User: Which surface of the target does this nanobody cover? The target is a winged helix-turn-helix transcriptional regulator from a Clostridiaceae bacterium.

Target sequence: MDRIELEKRADMIKAISHPDRLCIVFGLCRHQCNVGQIQNKLGLSQSGLSQHLAKLKAAGIIRGERNGKQICYHVVDGLARDVVELVFIGLDMTEEDCF

Starting nanobody: QVQLVESGGGSVQAGGSLRLSCAASGRTLSDSIVAWFRQAPGKERENVAVIDVKYGVTYYAESVKGRFTISRDNAKNTVYLQMNSLKPEDTAVYYCAAVERGSFGGRKPSDYAYWGQGTQVTVSS

Structure prediction before any mutation:
Amino acid sequence: MDRIELEKRADMIKAISHPDRLCIVFGLCRHQCNVGQIQNKLGLSQSGLSQHLAKLKAAGIIRGERNGKQICYHVVDGLARDVVELVFIGLDMTEEDCF
Amino acid sequence: QVQLVESGGGSVQAGGSLRLSCAASGRTLSDSIVAWFRQAPGKERENVAVIDVKYGVTYYAESVKGRFTISRDNAKNTVYLQMNSLKPEDTAVYYCAAVERGSFGGRKPSDYAYWGQGTQVTVSS
């Protein structure tokens, strides 16, 4: 059990080891239902965004829920959220820098 | 709701020290990001320091690094700003601000939901 949990946490850290994915988690914590805004602000192609979302989803960090014609993503891993927020401490980031 | 009250401001000679306190009521700060900001006359409000109260991780503006220390006392539901080696340019109204973890409190005033009324610090040469 503890070894399996350690491996899951290593996979989570690997999944957030990218500036765009750190910004995606940051943005989803503040603006859950607008992946198009995230894509536009980060300058990502649709395939680039889909690859990042797939990695975060596979690591259990986010979950998508359909809301009408769009998918709303939620950050569902509390430890991942805590780690990402710690990474942002002291960065001179605005919503414009990630969104 | 979080209510924040700053105290510990005053007048001091250059080279002196002051400790500011930010006492919270209504809710604990233990799951909050807390920051100190300051505003000198005619200037914009600027970040001085940030603390993630849960984990104790801190950040300092370059202008105060090495002279100021932000800290917490969870038993007193209070965050402190120890200000040493004060300079006349540190003269400002100092504000405590807070936001719940998960909202990504940083260096911008707009990152914070709750604000104290401020406490004056005056450093004379």

Advisor: It covers a largely helical patch, where the target's nonpolar F26, C29, V84, L86, F88 and I89 lie alongside R30, the acids D82 and E85, and a loop from G90 to T94. Numbering is sequential along each chain, with no antibody scheme. All structures and binding outcomes here come from computation, not measurement. Each trial is compared with the template, the best design so far.

User: What does I33Q do in the binder's CDR1?

Advisor: I33 rests against target E85 and I89. The replacement is predicted to be strongly deleterious, and no reliable binding pose emerges. Polar glutamine probably cannot supply the compact, nonpolar surface of isoleucine.

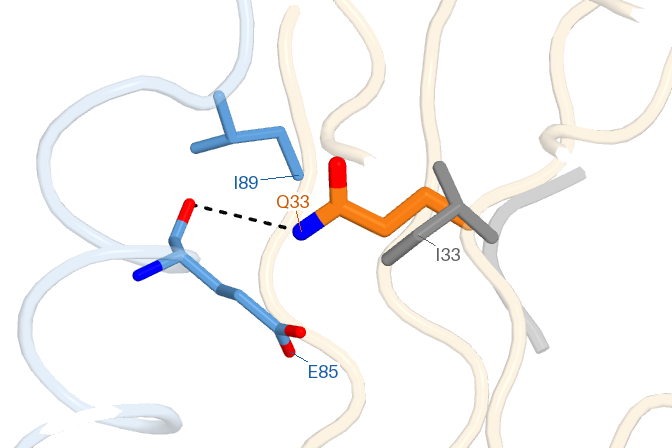
I33Q beside target E85 and I89, with the old side chain gray, the new one orange and target residues blue. Each close-up shows one of several predicted models, with close polar atoms joined by dashes; the text goes by what most predictions agree on, which may be fewer bonds.

User: What about E100D+F104L in CDR3?

Advisor: Binder E100 only grazes target E85, while F104 nestles among target F26, C29, V84, E85 and F88, its backbone hydrogen-bonding to E85. The pair is predicted to be highly deleterious, leaving the pose uncertain. Losing the aromatic ring is the likelier cause, but this trial cannot separate the two replacements.

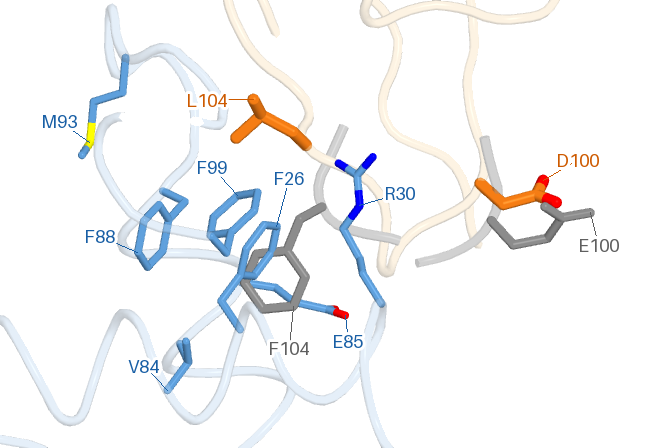
E100D+F104L with target residues including F26, V84, E85 and F88.

User: And D52T in CDR2?

Advisor: Binder D52 lies against target L86 and I89. Threonine is predicted to be very deleterious, and the complex cannot be modelled with confidence. Its branched shape may fit poorly, though the contacts offer no clear explanation.

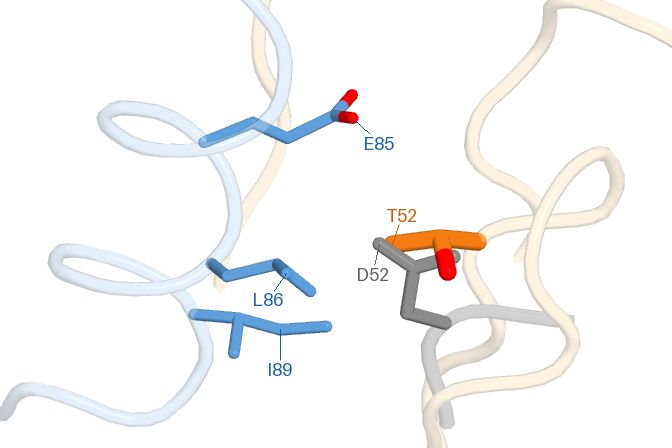
D52T near target E85, L86 and I89.

User: How does D111S in CDR3 fare?

Advisor: Binder D111 forms a salt bridge with target R30. The predicted effect is neutral, so the starting design remains the template. The pose shifts: serine brushes target M93 and T94, and binder F104 gains contact with both and with target E95. Binder I33 loses target E85, and binder R101 loses some contact with target D82. The salt bridge seems dispensable, or its loss is offset.

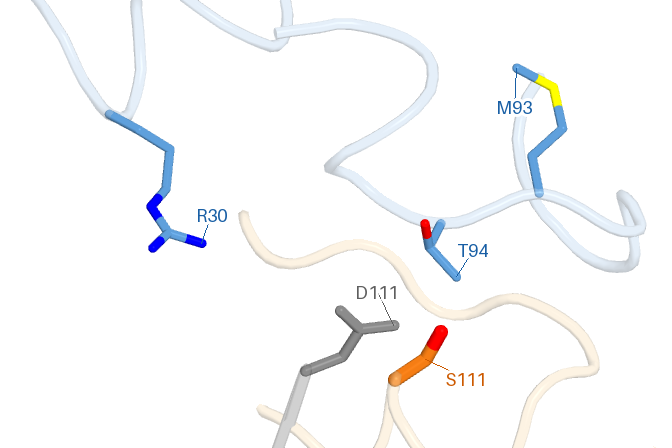
D111S with target R30, M93 and T94.

User: What about D111L?

Advisor: This removes the same bridge to target R30. It is predicted to be strongly beneficial, and this design becomes the template. Leucine packs against target R30 and T94. Elsewhere, binder V50 meets target I89, and the backbones of binder F104 and R107 hydrogen-bond to target R30 and L91, respectively, although binder R101 again loosens against target D82. Since serine brings no gain, the benefit probably comes from added nonpolar packing rather than simply removing the charge.

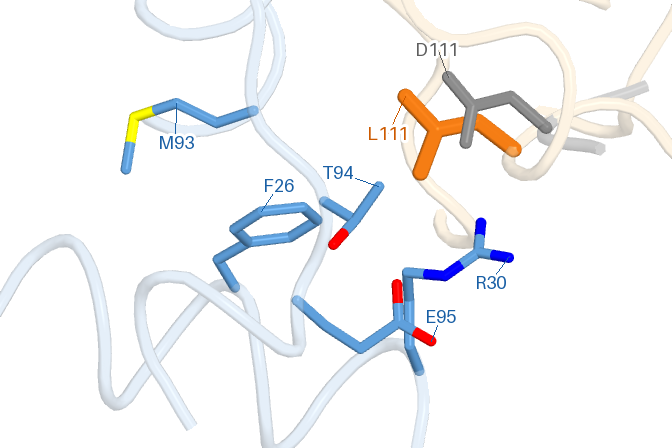
D111L among target F26, R30, M93, T94 and E95.

User: What happens with K108R in CDR3?

Advisor: Binder K108 runs along target D92, M93 and T94, forming a salt bridge with D92. Arginine is predicted to be neutral and is not kept. It preserves those contacts, hydrogen-bonds to the backbone of target D92 and adds a bridge to target D97. Such polar contacts may barely repay the cost of displacing water.

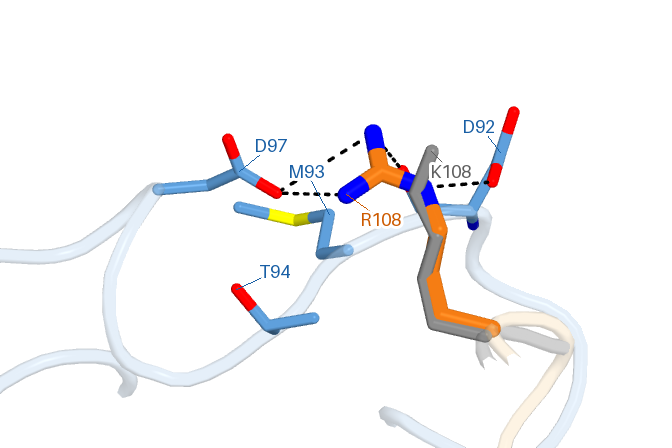
K108R alongside target D92, M93, T94 and D97.

User: And G102V+L111Y?

Advisor: The backbone of binder G102 hydrogen-bonds to target E85, and binder L111 touches target R30 and T94. Together these replacements are predicted to be severely deleterious, with no trustworthy pose. Both add bulk to CDR3, and either could crowd the interface.

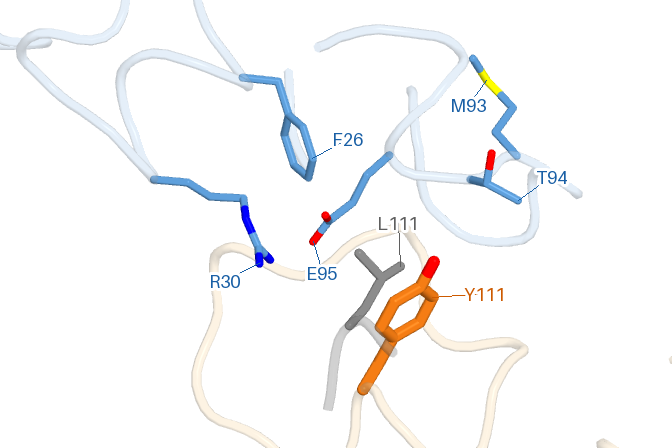
L111Y with target residues including F26, R30 and T94.

User: What does S103R+S110R do?

Advisor: In CDR3, S103 makes a backbone hydrogen bond to target R30, and S110 only skims target R30 and T94. The combination is predicted to be beneficial, and both join the template. Binder R103 keeps the backbone bond, while R110 packs against and hydrogen-bonds to target T94 and forms a salt bridge with target E95. Those gains may outweigh having both arginines near the positive target R30, but neither replacement can be credited alone.

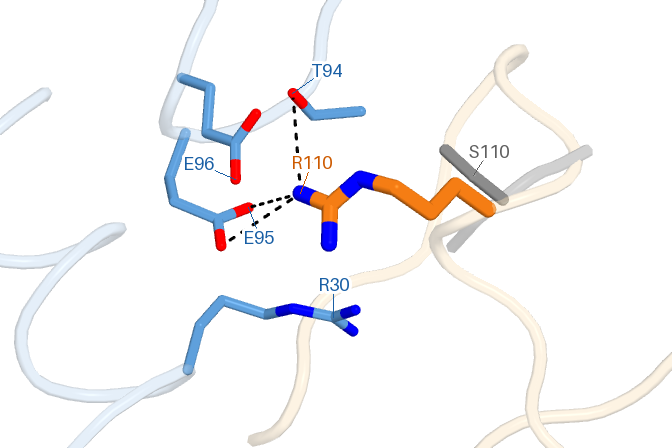
S110R near target R30, T94, E95 and E96.

User: How about F104R?

Advisor: Binder F104 contacts target F26, C29, V84, E85 and F88, and its backbone now bonds to both R30 and E85 of the target. A strongly deleterious effect is predicted, and no convincing pose remains. This mostly nonpolar site is probably a costly place to bury a charge.

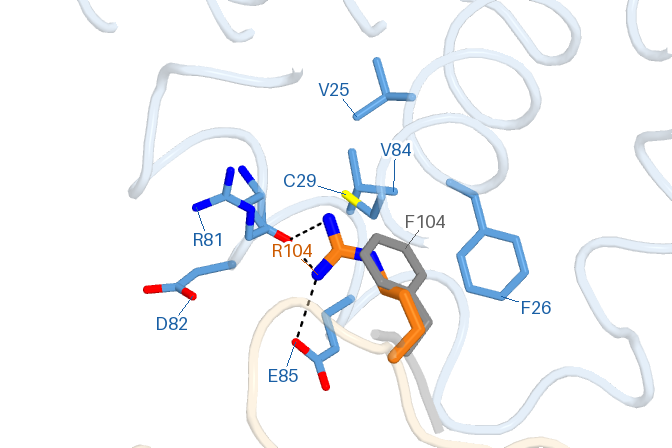
F104R with target residues including F26, C29, V84 and E85.

User: What does K108R do on the present template?

Advisor: The binder's lysine still lies along target D92, M93 and T94, paired with D92. Again the prediction is neutral, and lysine stays. Arginine adds the same bonds to target D92 and D97, and binder R110 gains a bridge to target E96. Extra salt bridges need not raise predicted affinity.

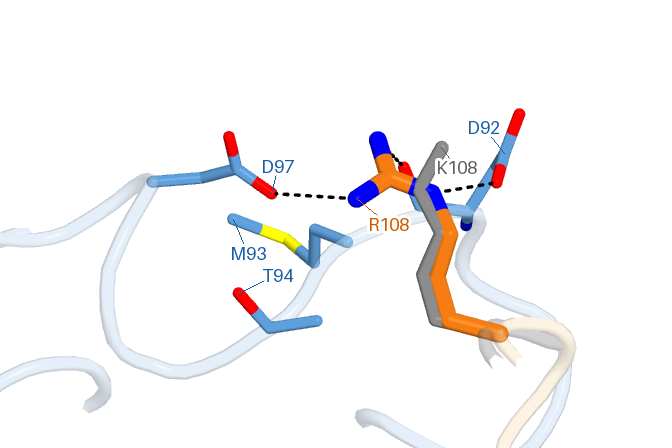
K108R beside target D92, M93, T94 and D97.

User: And G106P in CDR3?

Advisor: Binder G106 makes only glancing contact with target F88, I89 and L91. Proline is predicted to be highly deleterious, and the binder cannot be placed reliably. The loop may need glycine's small size or backbone freedom here.

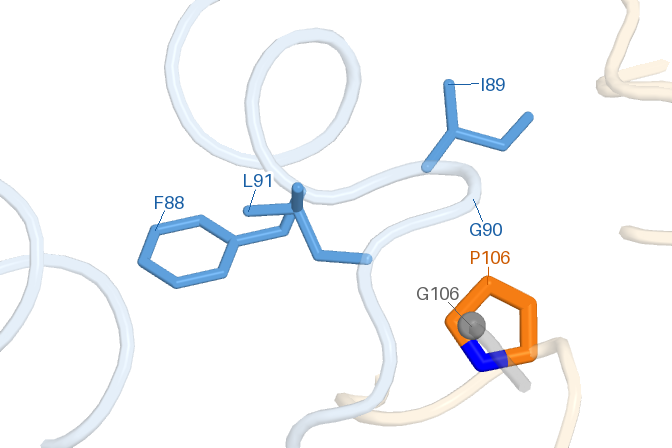
G106P near target F88, I89, G90 and L91.

User: What about A113D?

Advisor: A113, in the binder's CDR3, has no consistent contact with the target. The replacement is predicted to be beneficial and enters the template. Aspartate has no steady partner on the target either, so the contacts do not explain the gain.

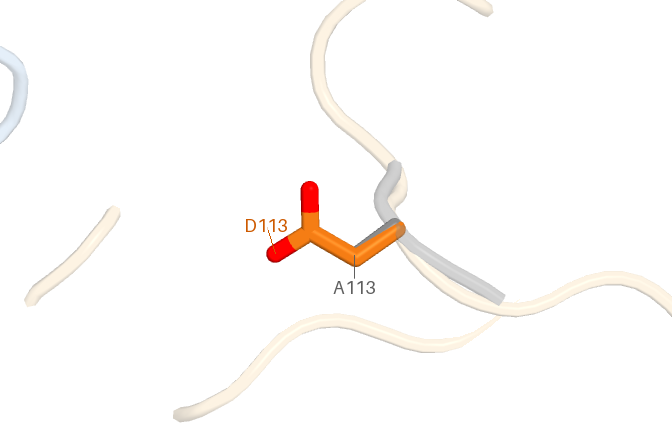
A113D, with no target residue close enough to be drawn.

User: How does G106Y fare?

Advisor: This is the binder glycine that brushes target F88, I89 and L91. The prediction for tyrosine is strongly deleterious, without a dependable pose. Taken with proline, this suggests a tight space or a turn that suits glycine.

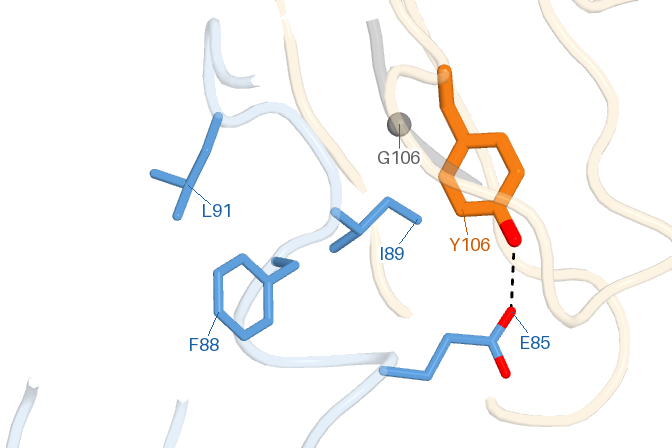
G106Y with target E85, F88, I89 and L91.

User: And F104P?

Advisor: The binder's aromatic ring sits among target F26, C29, V84, E85 and F88. Proline is predicted to be very deleterious. It touches target F26, C29, R30 and E85 but misses V84 and F88 and loses the backbone bond to E85. Binder G102 also loses its bond to that residue, and binder R101 its bridges to target D82 and E85. Phenylalanine probably both fills the site and positions its neighbours.

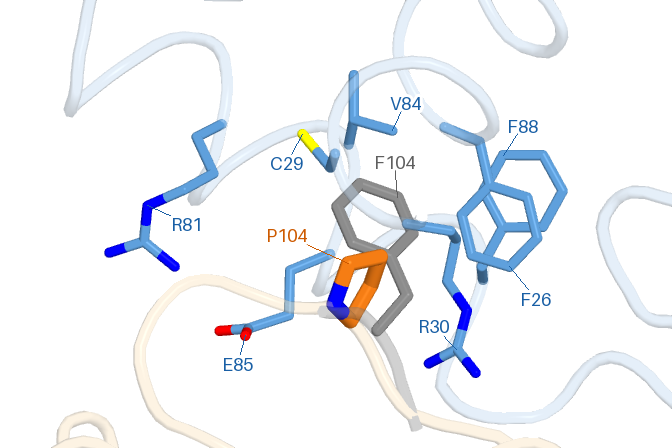
F104P with target residues including F26, C29, V84, E85 and F88.

User: What does L111S do?

Advisor: Binder L111 now leans on target F26 and T94, with a backbone hydrogen bond to target R30. This trial is predicted to be strongly deleterious. Serine scarcely reaches target M93. Binder R103 loses its backbone bond to target R30 while gaining a bridge to target E95, and binder F104 trades target C29 for M93. Leucine's nonpolar bulk seems to keep CDR3 seated.

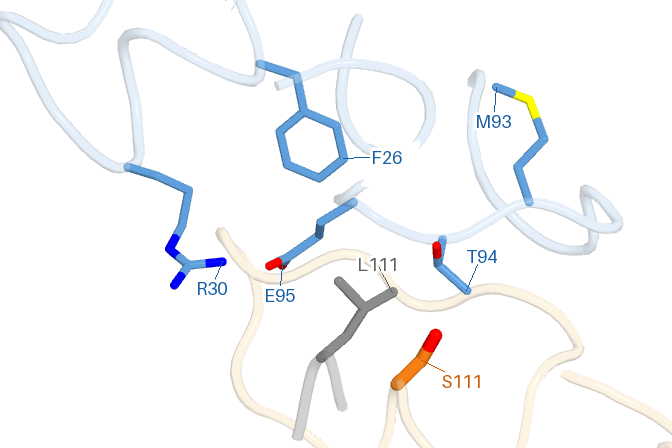
L111S among target F26, R30, M93, T94 and E95.

User: What about V57Y in CDR2?

Advisor: Binder V57 covers target L86 and I89. A neutral result is predicted, so the template keeps valine. Tyrosine meets the same residues, which suggests room for a larger side chain but little reward.

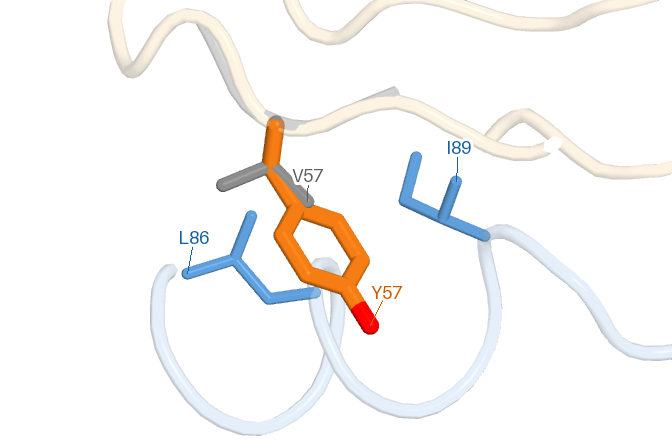
V57Y beside target L86 and I89.

User: And G105R in CDR3?

Advisor: Binder G105 lightly contacts target E85 and F88. Arginine is predicted to be severely deleterious. It packs against target R30 and E95 and makes a backbone bond with E95, but brings its positive charge near R30. Binder I33, R103 and F104 lose contacts with target E85, R30 and C29, respectively. Charge repulsion and a displaced loop may both contribute.

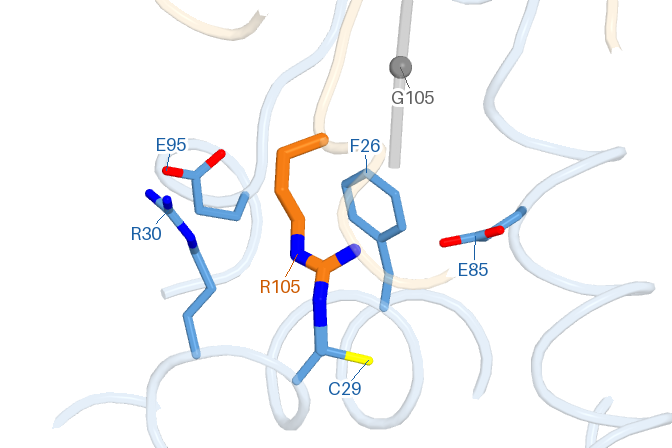
G105R with target F26, C29, R30, E85 and E95, the old binder laid onto the new pose.

User: How does R107Q fare?

Advisor: Binder R107 lies along target G90, L91 and D92, bonding backbone to backbone with L91. The replacement is predicted to be deleterious. Glutamine keeps that bond and exchanges packing on target G90 for a hydrogen bond to its backbone. Arginine's length and positive charge probably suit this acidic loop better.

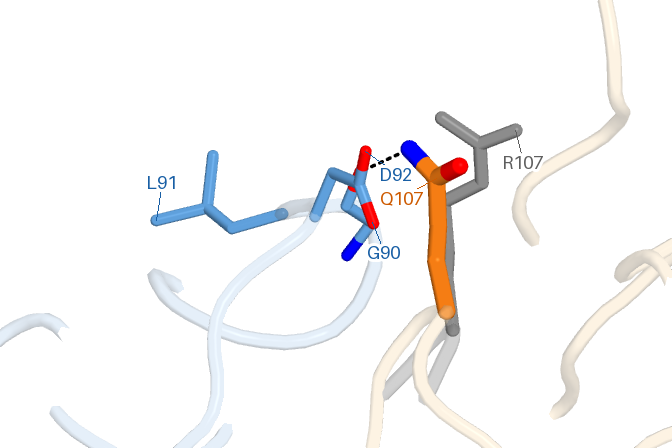
R107Q alongside target G90, L91 and D92.

User: Which design is best overall?

Advisor: It carries S103R+S110R+D111L+A113D, a set predicted to be strongly beneficial relative to the start, and its interface is modelled with confidence.

Final nanobody: QVQLVESGGGSVQAGGSLRLSCAASGRTLSDSIVAWFRQAPGKERENVAVIDVKYGVTYYAESVKGRFTISRDNAKNTVYLQMNSLKPEDTAVYYCAAVERGRFGGRKPRLYDYWGQGTQVTVSS

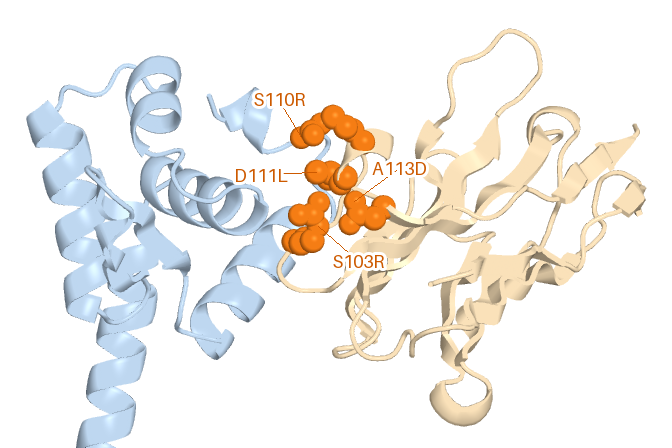
The whole final complex, with the target pale blue, the binder pale orange and side chains that differ from the start as orange spheres.

User: What does this target want from a binder?

Advisor: The predictions favor a CDR3 with phenylalanine at 104, filling the site around target F26, C29, V84 and F88, and leucine at 111 against target F26 and T94. Positive side chains meet the target's acids: binder K54 and R101 at D82, R101 also at E85, R107 and K108 near D92, and R110 at E95. Arginines at binder 103 and 110 are favored as a pair, and aspartate at 113 for unclear reasons.

The predictions also favor keeping binder I33 and D52 against the target helix bearing E85 and L86. Binder position 57 accepts valine or tyrosine, and 108 lysine or arginine. They argue against charge or proline at binder 104, small polar residues at 111, glutamine at 107, and bulky or rigid replacements for the glycines at 105 and 106, however little those glycines touch the target.